# Shaping a nanobody against a Microgenomates nucleotidase

The starting design was a nanobody (VHH) modelled with its CDR loops across a helical surface and a neighbouring strand of a nucleotidase from the Microgenomates group.

Target: MKKPIKVGFDFDGVIAYNPARLVRAPISLFKRNILGVKKLSFFYPKTSVEKLMWKLVHNSSVFPGTGIELFKKMVTEEKIEAHLITARYGYLDTHLNNWLKKHRLENYFTSIHMNRENKQPHLFKEETIGKLNLNYFVEDNWDIVEYLSEKAKKRKSEKEKTRIFWIYNVIDTWFTPYENKFPNVGKAVEKIMKEEKLK

Starting nanobody: DVQLQESGGGSVQAGGSLTLSCTASGLTSDIEVLGWYRQAPGKERELIATINSSGVAIYKDSVQGRFIITRDNTGDNTKSTVTLQMNRLKPEDTAVYYCNTRDLYRGRPTWGQGTRVTVSS

The two are predicted to dock like this:
């Protein structure tokens, strides 16, 4: 049996439905195209009130993403090895654990990586992708996908290069050309199966 | 350190049953997944079944309906006993069976030494 393909998955917007995606895309486009803001800057809550508000935002991830059943099948058949990589700050680990238990998804992950040092999300994910030596990483946030894919282009070894897959919403894909873009996690997994000749 | 001790292996006629047991000690997390893998002669180790701390079980299709994984978490949150009840055994179930634990935040799994199961036709 062939060794499983190492795949990293973002949580919000990939494994879990994230209604905040509909708002984030227009805000990001406005910042980049109207105000000219190119520097990535992500909010980090510092006070108890800010932490509570951020917790409520992450509670909006209520359902598993479309195509989650194909993901489960590929893990159970040992075709992929799944790693969960979320920029959720470390104080949200009980929240994440409870969500995974509720939806019976714990058993499908080899490891979970959370932003416990409160790094910028794109930097945390880049570091974690490298530490895990992932073949693929699946992400819904275009700013992070753009950052990671540009970093991957600057690497010298094509065979050590992690493939960055984007889960888009309708608004984002209309304005953003990218080859490896998918409407949901199931379609991303299908593409991995094709590229790796998995049955 | 997590330590695993397997027991219950042996020989059985096809159609028979065996129960494997694994005692896991030194557990430090409530997000641990315990499971059973097997390795048939000349083959790669394969997943059979996993069970999380809440008792939710997942099975490989080839054993679904025949094997039952259960988990008993004692009042001591550092110990668990995981049981694999194997029913209607077939000669192709012959393998060394390994208990495994995965602390999802630590990443690296811990493996038992294995227990041999032989199913004769």
């Amino acid at each position: 049996m062939k060794k499983p393909i190492k795949v990293g998955f973002d949580f919000d917007g990939v494994i879990a439905y994230n209604p905040a995606r509909l708002v984030r895309a227009p805000i990001s486009l406005f910042k980049r195209n109207i105000l000219g803001v190119k520097k990535l800057s992500f909010f980090y809550p510092k006070t108890s009130v800010e932490k509570l508000m951020w917790k409520l935002v992450h509670n909006s991830s209520v359902f598993p993403g479309t195509g989650i059943e194909l993901f489960k099948k590929m893990v159970t058949e040992e075709k992929i090895e799944a790693h969960l990589i979320t920029a959720r700050y470390g104080y949200l680990d009980t929240h994440l654990n409870n969500w995974l238990k509720k939806h019976r998804l714990e058993n499908y992950f080899t490891s979970i990586h959370m932003n416990r040092e409160n790094k910028q999300p794109h930097l945390f994910k880049e570091e974690t992708i490298g530490k895990l030596n992932l073949n693929y990483f699946v992400e819904d946030n275009w700013d992070i996908v753009e950052y990671l894919s540009e970093k991957a282009k600057k690497r010298k070894s094509e065979k050590e290069k992690t493939r960055i897959f984007w889960i888009y919403n309708v608004i984002d894909t209309w304005f953003t050309p990218y080859e490896n873009k998918f409407p949901n996690v199931g379609k991303a997994v299908e593409k991995i199966m094709k590229e790796e000749k998995l049955k | 350190d997590v330590q695993l001790q397997e027991s219950g292996g042996g020989s059985v006629q096809a159609g028979g049953s065996l129960t494997l047991s694994c005692t896991a000690s030194g557990l430090t997390s409530d997000i641990e997944v315990l499971g059973w893998y097997r390795q048939a002669p000349g083959k790669e180790r394969e997943l059979i079944a996993t069970i999380n701390s809440s008792g939710v079980a997942i099975y490989k299709d080839s054993v679904q309906g025949r094997f039952i994984i259960t988990r008993d978490n004692t009042g001591d949150n550092t110990k668990s006993t995981v049981t694999l009840q194997m029913n209607r055994l077939k000669p192709e179930d012959t393998a060394v069976y390994y208990c495994n634990t995965r602390d999802l935040y630590r990443g690296r799994p811990t493996w038992g030494q294995g227990t041999r199961v032989t199913v004769s036709s």

All structures and binding outcomes here were computed, and none was tested by experiment. Numbering runs sequentially along each chain, with no antibody scheme, and residues belong to the nanobody unless marked as the target's.

In CDR1, D30 formed a salt bridge with target K101, while I31 and V33 lay against the helical surface. CDR2 gathered around target E106 and N107, and CDR3 reached the strand carrying target I112 and M114. From the framework, E44 touched target M1 and L47 met target E78. Each mutant was made from, and compared with, the best design so far, called the parent.

## Contacts on the helices and strand

I58T changed a CDR2 isoleucine that rested against target N107 and Y108. The prediction was a far worse binder, with no reliable placement on the target. Threonine is also branched but is smaller and polar, so the patch probably needed the isoleucine's hydrocarbon surface.

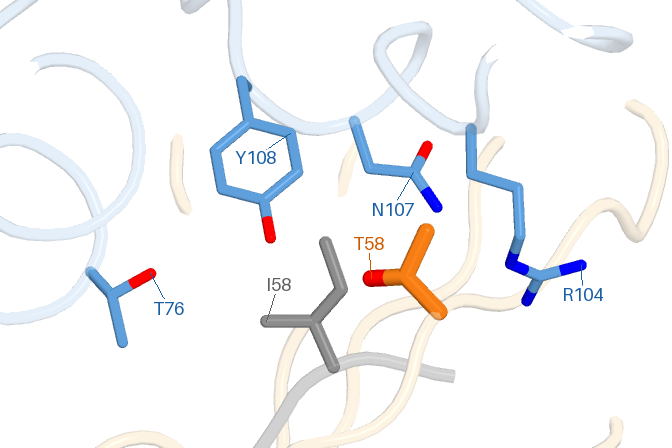
I58T beside target T76, R104, N107 and Y108, with the old side chain gray, the new one orange and target residues blue. These views use one predicted model apiece and draw its polar contacts as dashes; a bond that most other predictions lack is treated as absent in the text.

V56A+R102K+P109Q altered CDR2 and CDR3. V56 had touched target R104 and made a backbone hydrogen bond to target N107. R102 had bonded to the backbone of target N107 and F109 and leaned on target T110, while P109 had no lasting contact. The computed effect on binding was favorable, and this mutant became the parent.

A56 kept the valine's contacts, whereas K102 only grazed target F109 and T110, and Q109 brushed the latter. I31 lost contact with target N97, and T50 lost its hydrogen bond to target N107. These contacts did not explain the gain, and no substitution could be credited alone.

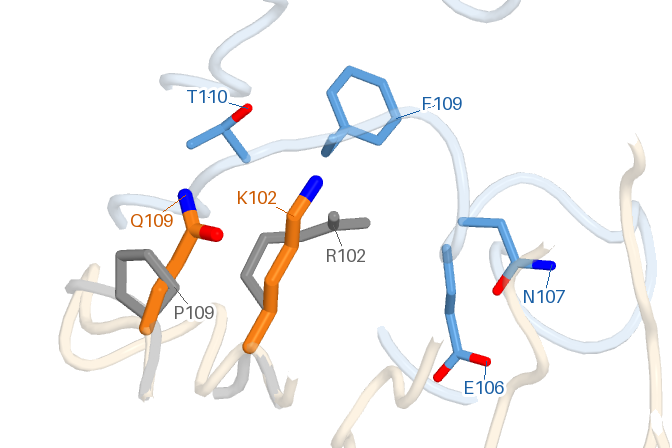
R102K and P109Q near target E106, N107, F109 and T110.

S53R+L104I+Y105S replaced a serine that skimmed target K101, along with two CDR3 residues. L104 had nestled against target E106, T110 and I112, pairing backbone to backbone with the last. Y105 had hydrogen-bonded to target N97 and covered target I112 and M114. The variant was predicted to bind far worse than the parent and had no dependable pose. Removing the ring or moving the leucine's branch point may have spoiled the packing, though R53 could also have contributed.

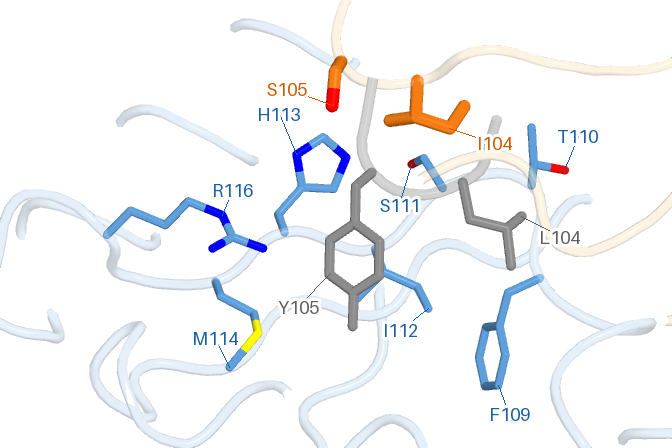
L104I and Y105S laid onto the parent's pose, beside target F109 through M114 and R116.

I31V+L104Q shortened the isoleucine touching target E106 and put an amide in place of the leucine by the strand. Modelled affinity was severely compromised. V31 still touched target E106, and Q104 kept the pairing with target I112 while adding hydrogen bonds to the backbone of target E106 and F109. However, D30 lost its backbone bond to target K101, and packing was lost between V33 and target E106 and between Y105 and target N97. New hydrogen bonds may not repay the cost of taking a polar group out of water.

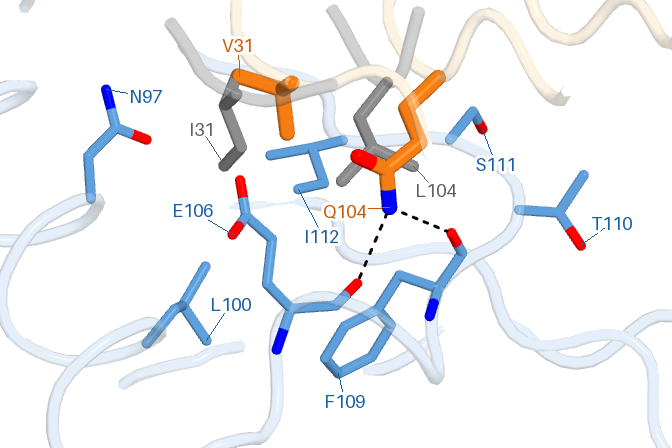
L104Q and I31V with target N97, L100, E106 and F109 through I112.

## CDR2 beside target N107

I51L exchanged a residue in only glancing contact with target N107 for its isomer. What followed was a large predicted impairment, and the complex could not be modelled with confidence. So faint a contact did not explain this. The isoleucine's shape may have supported CDR2 from within the fold.

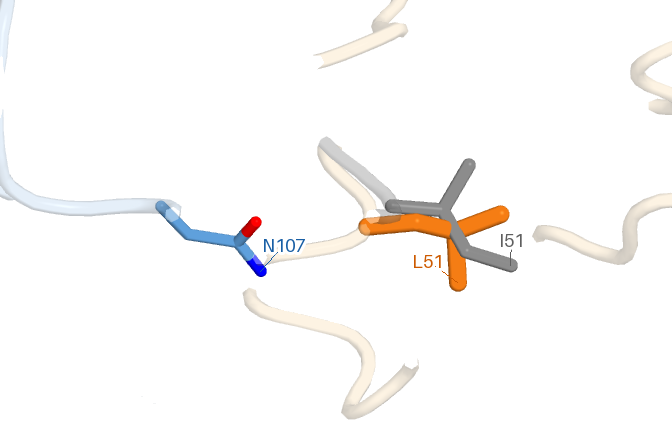
I51L laid onto the parent's pose, next to target N107.

I58P+Y59N replaced the isoleucine on target N107 and Y108 and a tyrosine that just reached target T76. The interface was expected to become much weaker, and no convincing pose emerged. Proline removes a backbone hydrogen-bond donor and restricts the chain. As with I58T, losing the isoleucine was a plausible cause, although Y59N was not tested separately.

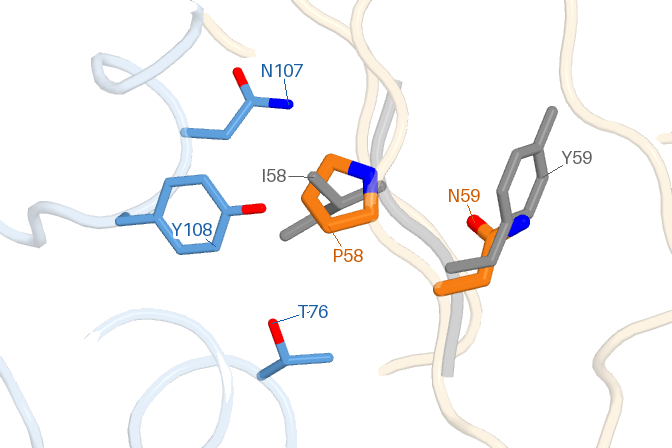
I58P and Y59N near target T76, N107 and Y108.

## CDR3 along the target strand

T50I+S53T+L104P changed residues lightly touching target N107 and K101, respectively, and the leucine paired with target I112. The result was a far worse predicted binder whose position was uncertain. Proline could have disrupted the backbone pairing, but its effect could not be separated from those of the CDR2 substitutions.

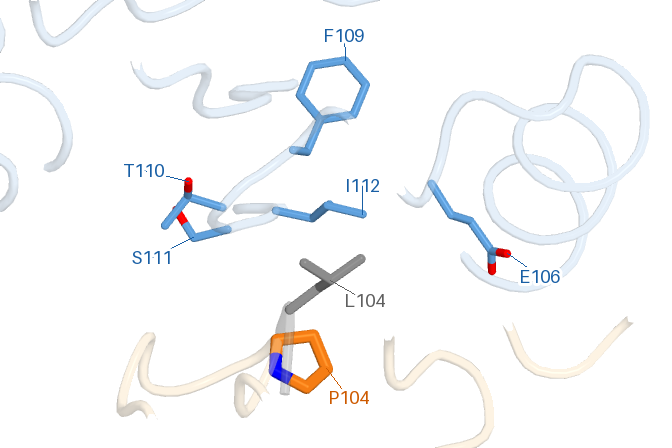
L104P laid onto the parent's pose, with target E106 and F109 through I112.

L104A+Y105R replaced the leucine against target E106, T110 and I112 and the tyrosine against target N97, I112 and M114. The computed verdict was strongly unfavorable, with no trustworthy pose. Alanine and a flexible, charged arginine probably covered the strand's nonpolar side chains poorly.

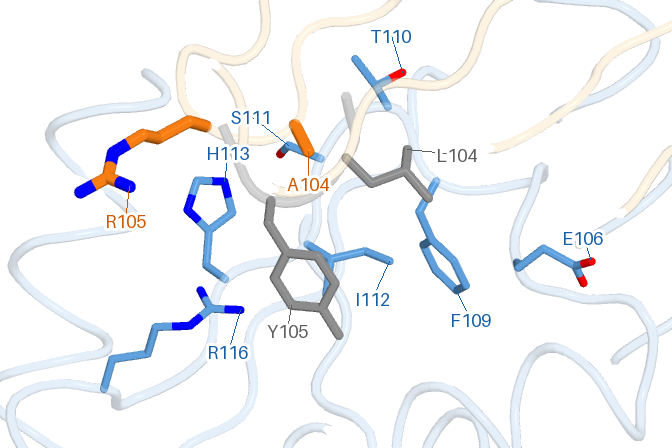
L104A and Y105R beside target E106, F109 through H113 and R116.

L104F changed only that leucine, offering target E106, T110 and I112 an aromatic ring. This variant was modelled as a far worse binder than the parent and could not be placed reliably. Hydrophobicity alone was apparently insufficient, and the site seemed to select for leucine's size and shape.

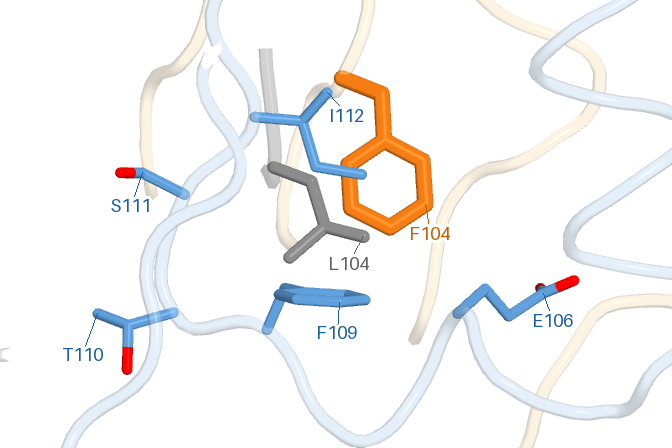
L104F among target E106, F109, T110, S111 and I112.

## CDR1 and its neighbouring loops

E32N+L34M altered two CDR1 residues that had no persistent contact with the target. Predicted affinity improved, and the mutant became the parent. Neither new residue engaged the target steadily. L104 traded contact with target E106 for target S111, and D30 lost its backbone bond to target K101. An indirect effect on loop shape or charge was possible, but the contacts did not establish the cause or which substitution mattered.

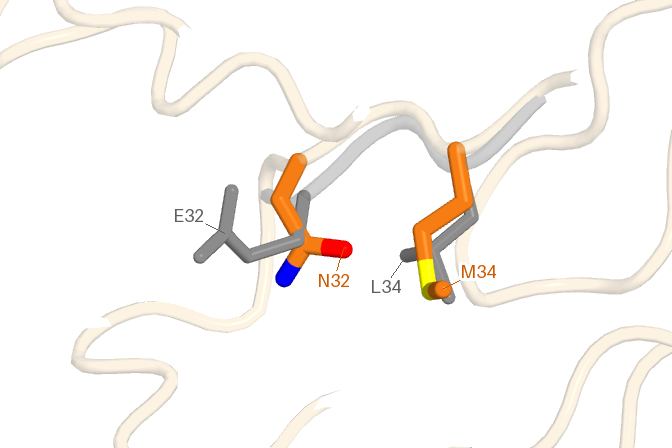
E32N and L34M, with no target residue near enough to draw.

T50R+A56G+Y105F changed a threonine that grazed target N107, an alanine with a backbone bond to that residue, and the tyrosine bonded to target N97. A predicted impairment followed. R50 lay against target N107 and bonded to its backbone, G56 kept its bond, and L104 regained target E106. F105 still covered target I112 and M114 but no longer met target N97. The missing hydroxyl was a plausible cause, as were glycine's flexibility and arginine's bulk.

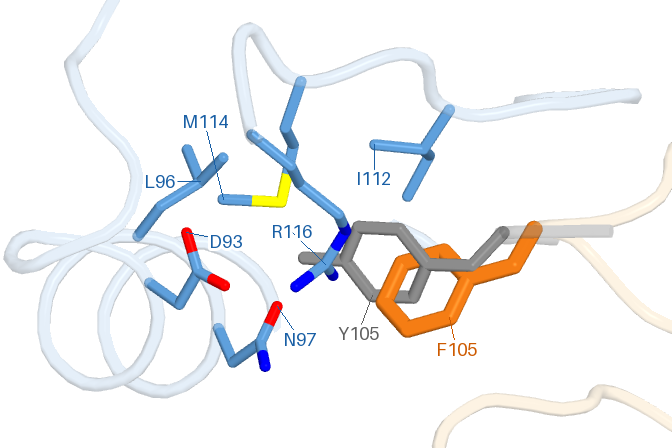
Y105F with target D93, L96, N97, I112, M114 and R116.

V33N+A56V+L104G replaced the valine on target E106 and N107, the alanine bonded to target N107, and the leucine along target T110 through I112. The modelled interface became much weaker and lacked a well-defined pose. Valine at 56 had been compatible with the starting pose, so the missing leucine side chain or the polar N33 seemed likelier causes.

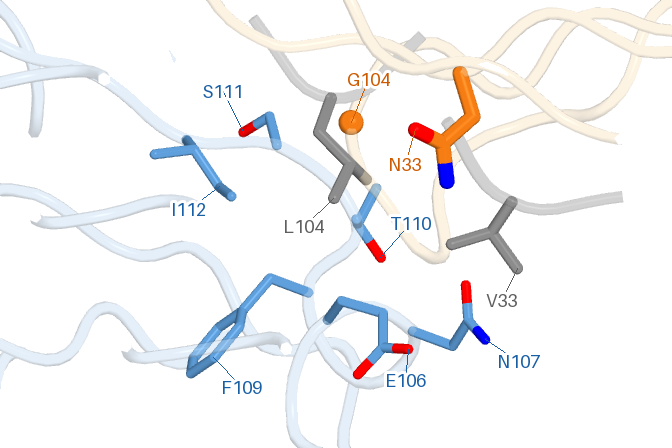
L104G and V33N near target E106, N107 and F109 through I112.

## The flanks and middle of CDR3

R108L removed a CDR3 charge that had no steady partner on the target. The prediction was essentially no change in binding, and the parent was retained. L108 likewise made no lasting contact, although L104 regained target E106. This side chain probably contributed little to the interface.

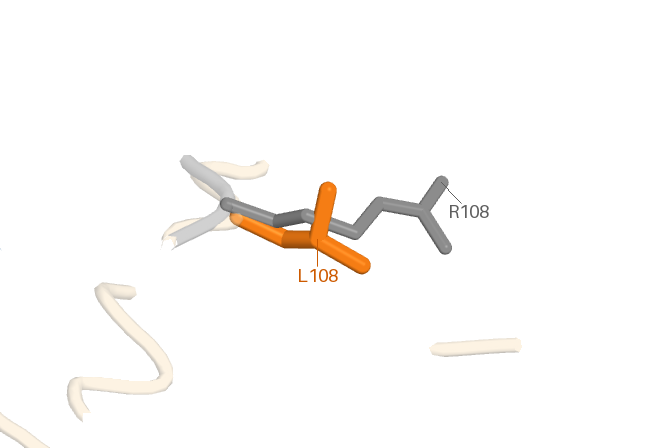
R108L, with no target residue close enough to show.

K102R+D103Y restored the original arginine and replaced the adjacent aspartate. K102 had lightly touched target F109 and T110, and D103 only the latter. The computed effect was strongly unfavorable, leaving the binding geometry unresolved. Since arginine had fitted the starting design, the bulky tyrosine may have disturbed the loop, but the pair did not isolate it.

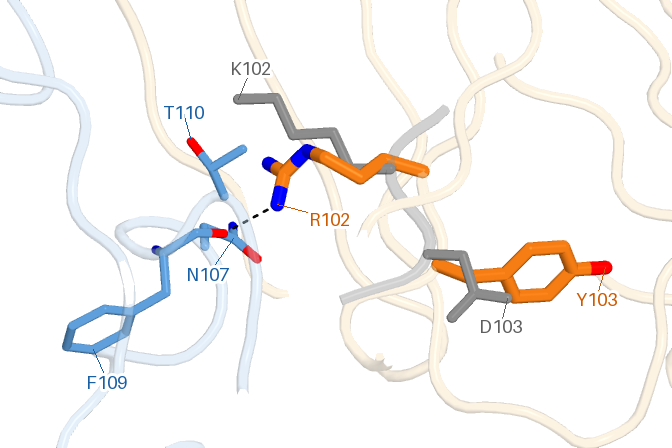
K102R and D103Y beside target N107, F109 and T110.

Y59K+L104N+Y105P changed the tyrosine that brushed target T76 and both CDR3 residues lying over target I112. The variant was expected to bind far worse than the parent, and no credible pose was found. Asparagine and proline likely sacrificed packing and altered the backbone beside the strand, while the role of K59 remained unknown.

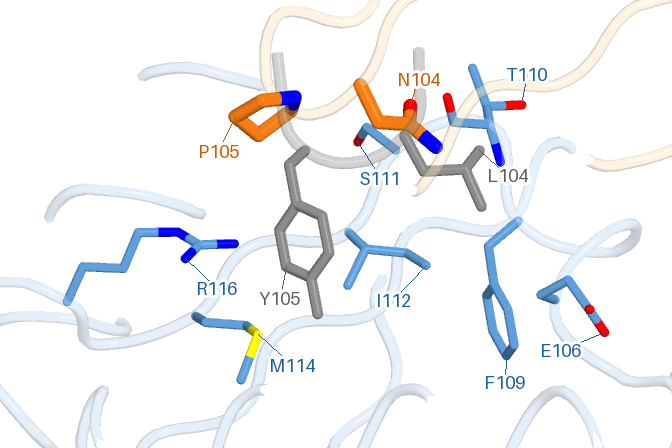
L104N and Y105P with target E106, F109 through I112, M114 and R116.

## Around target E106

I31M put a longer, unbranched side chain where isoleucine touched target N97 and E106. Computed affinity improved, and this mutant became the parent. M31 kept those contacts, D30 recovered its backbone bond to target K101, and S53 gained a hydrogen bond to the same lysine. L104 exchanged target S111 for target E106. Methionine's flexibility may have let the neighbouring loops settle more closely.

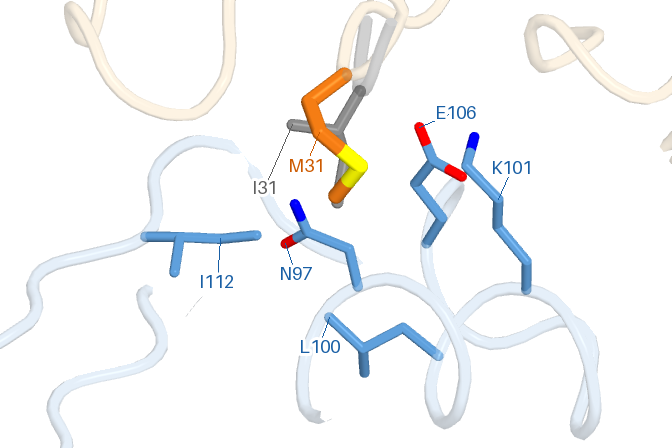
I31M among target N97, L100, K101, E106 and I112.

N52L+L104E+Y105G replaced the asparagine hydrogen-bonded to target E106, the leucine against that same glutamate and the strand, and the tyrosine spanning target N97, I112, M114 and R116. A severe predicted impairment followed, without a reliable pose. Leucine cannot make the side-chain hydrogen bond, E104 could repel target E106, and glycine leaves nothing to pack, so any of these may have contributed.

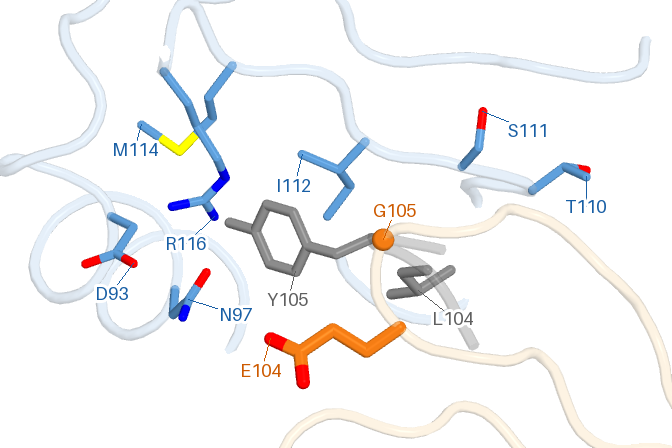
Y105G and L104E laid onto the parent's pose, near target N97, T110, I112, M114 and R116.

## The whole interface

The best design carried I31M+E32N+L34M+V56A+R102K+P109Q. It was predicted to bind far better than the start, with a confidently modelled interface.

Final nanobody: DVQLQESGGGSVQAGGSLTLSCTASGLTSDMNVMGWYRQAPGKERELIATINSSGAAIYKDSVQGRFIITRDNTGDNTKSTVTLQMNRLKPEDTAVYYCNTKDLYRGRQTWGQGTRVTVSS

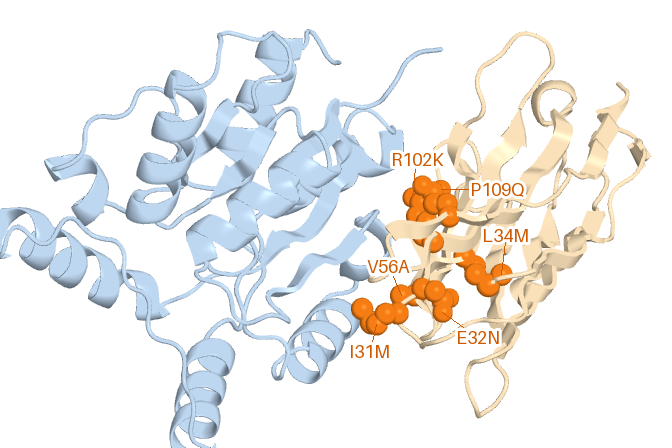
The final complex, with the target pale blue, the nanobody pale orange and side chains that differ from the start as orange spheres.

At the target strand, the predictions favored leucine at 104, with its backbone paired to target I112, and tyrosine at 105, covering target I112 and M114 while bonding to target N97. Every mutant that replaced either fared worse, although only L104F tested such a change alone. On the helical surface, they favored isoleucine at 58 against target N107 and Y108 and a flexible, nonpolar methionine at 31 against target N97 and E106. The best model also had small nonpolar residues at 33 and 56, with hydrogen bonds from T50 to target N107, N52 to target E106, and D30 and S53 to target K101.

The predictions argued against polar, very small, aromatic or differently branched residues at 104, loss of the tyrosine at 105, threonine at 58, and proline in the contacting segments. Light contact did not guarantee freedom to substitute, as I51L showed. They favored keeping I51, I58, L104 and Y105 and making modest changes around them.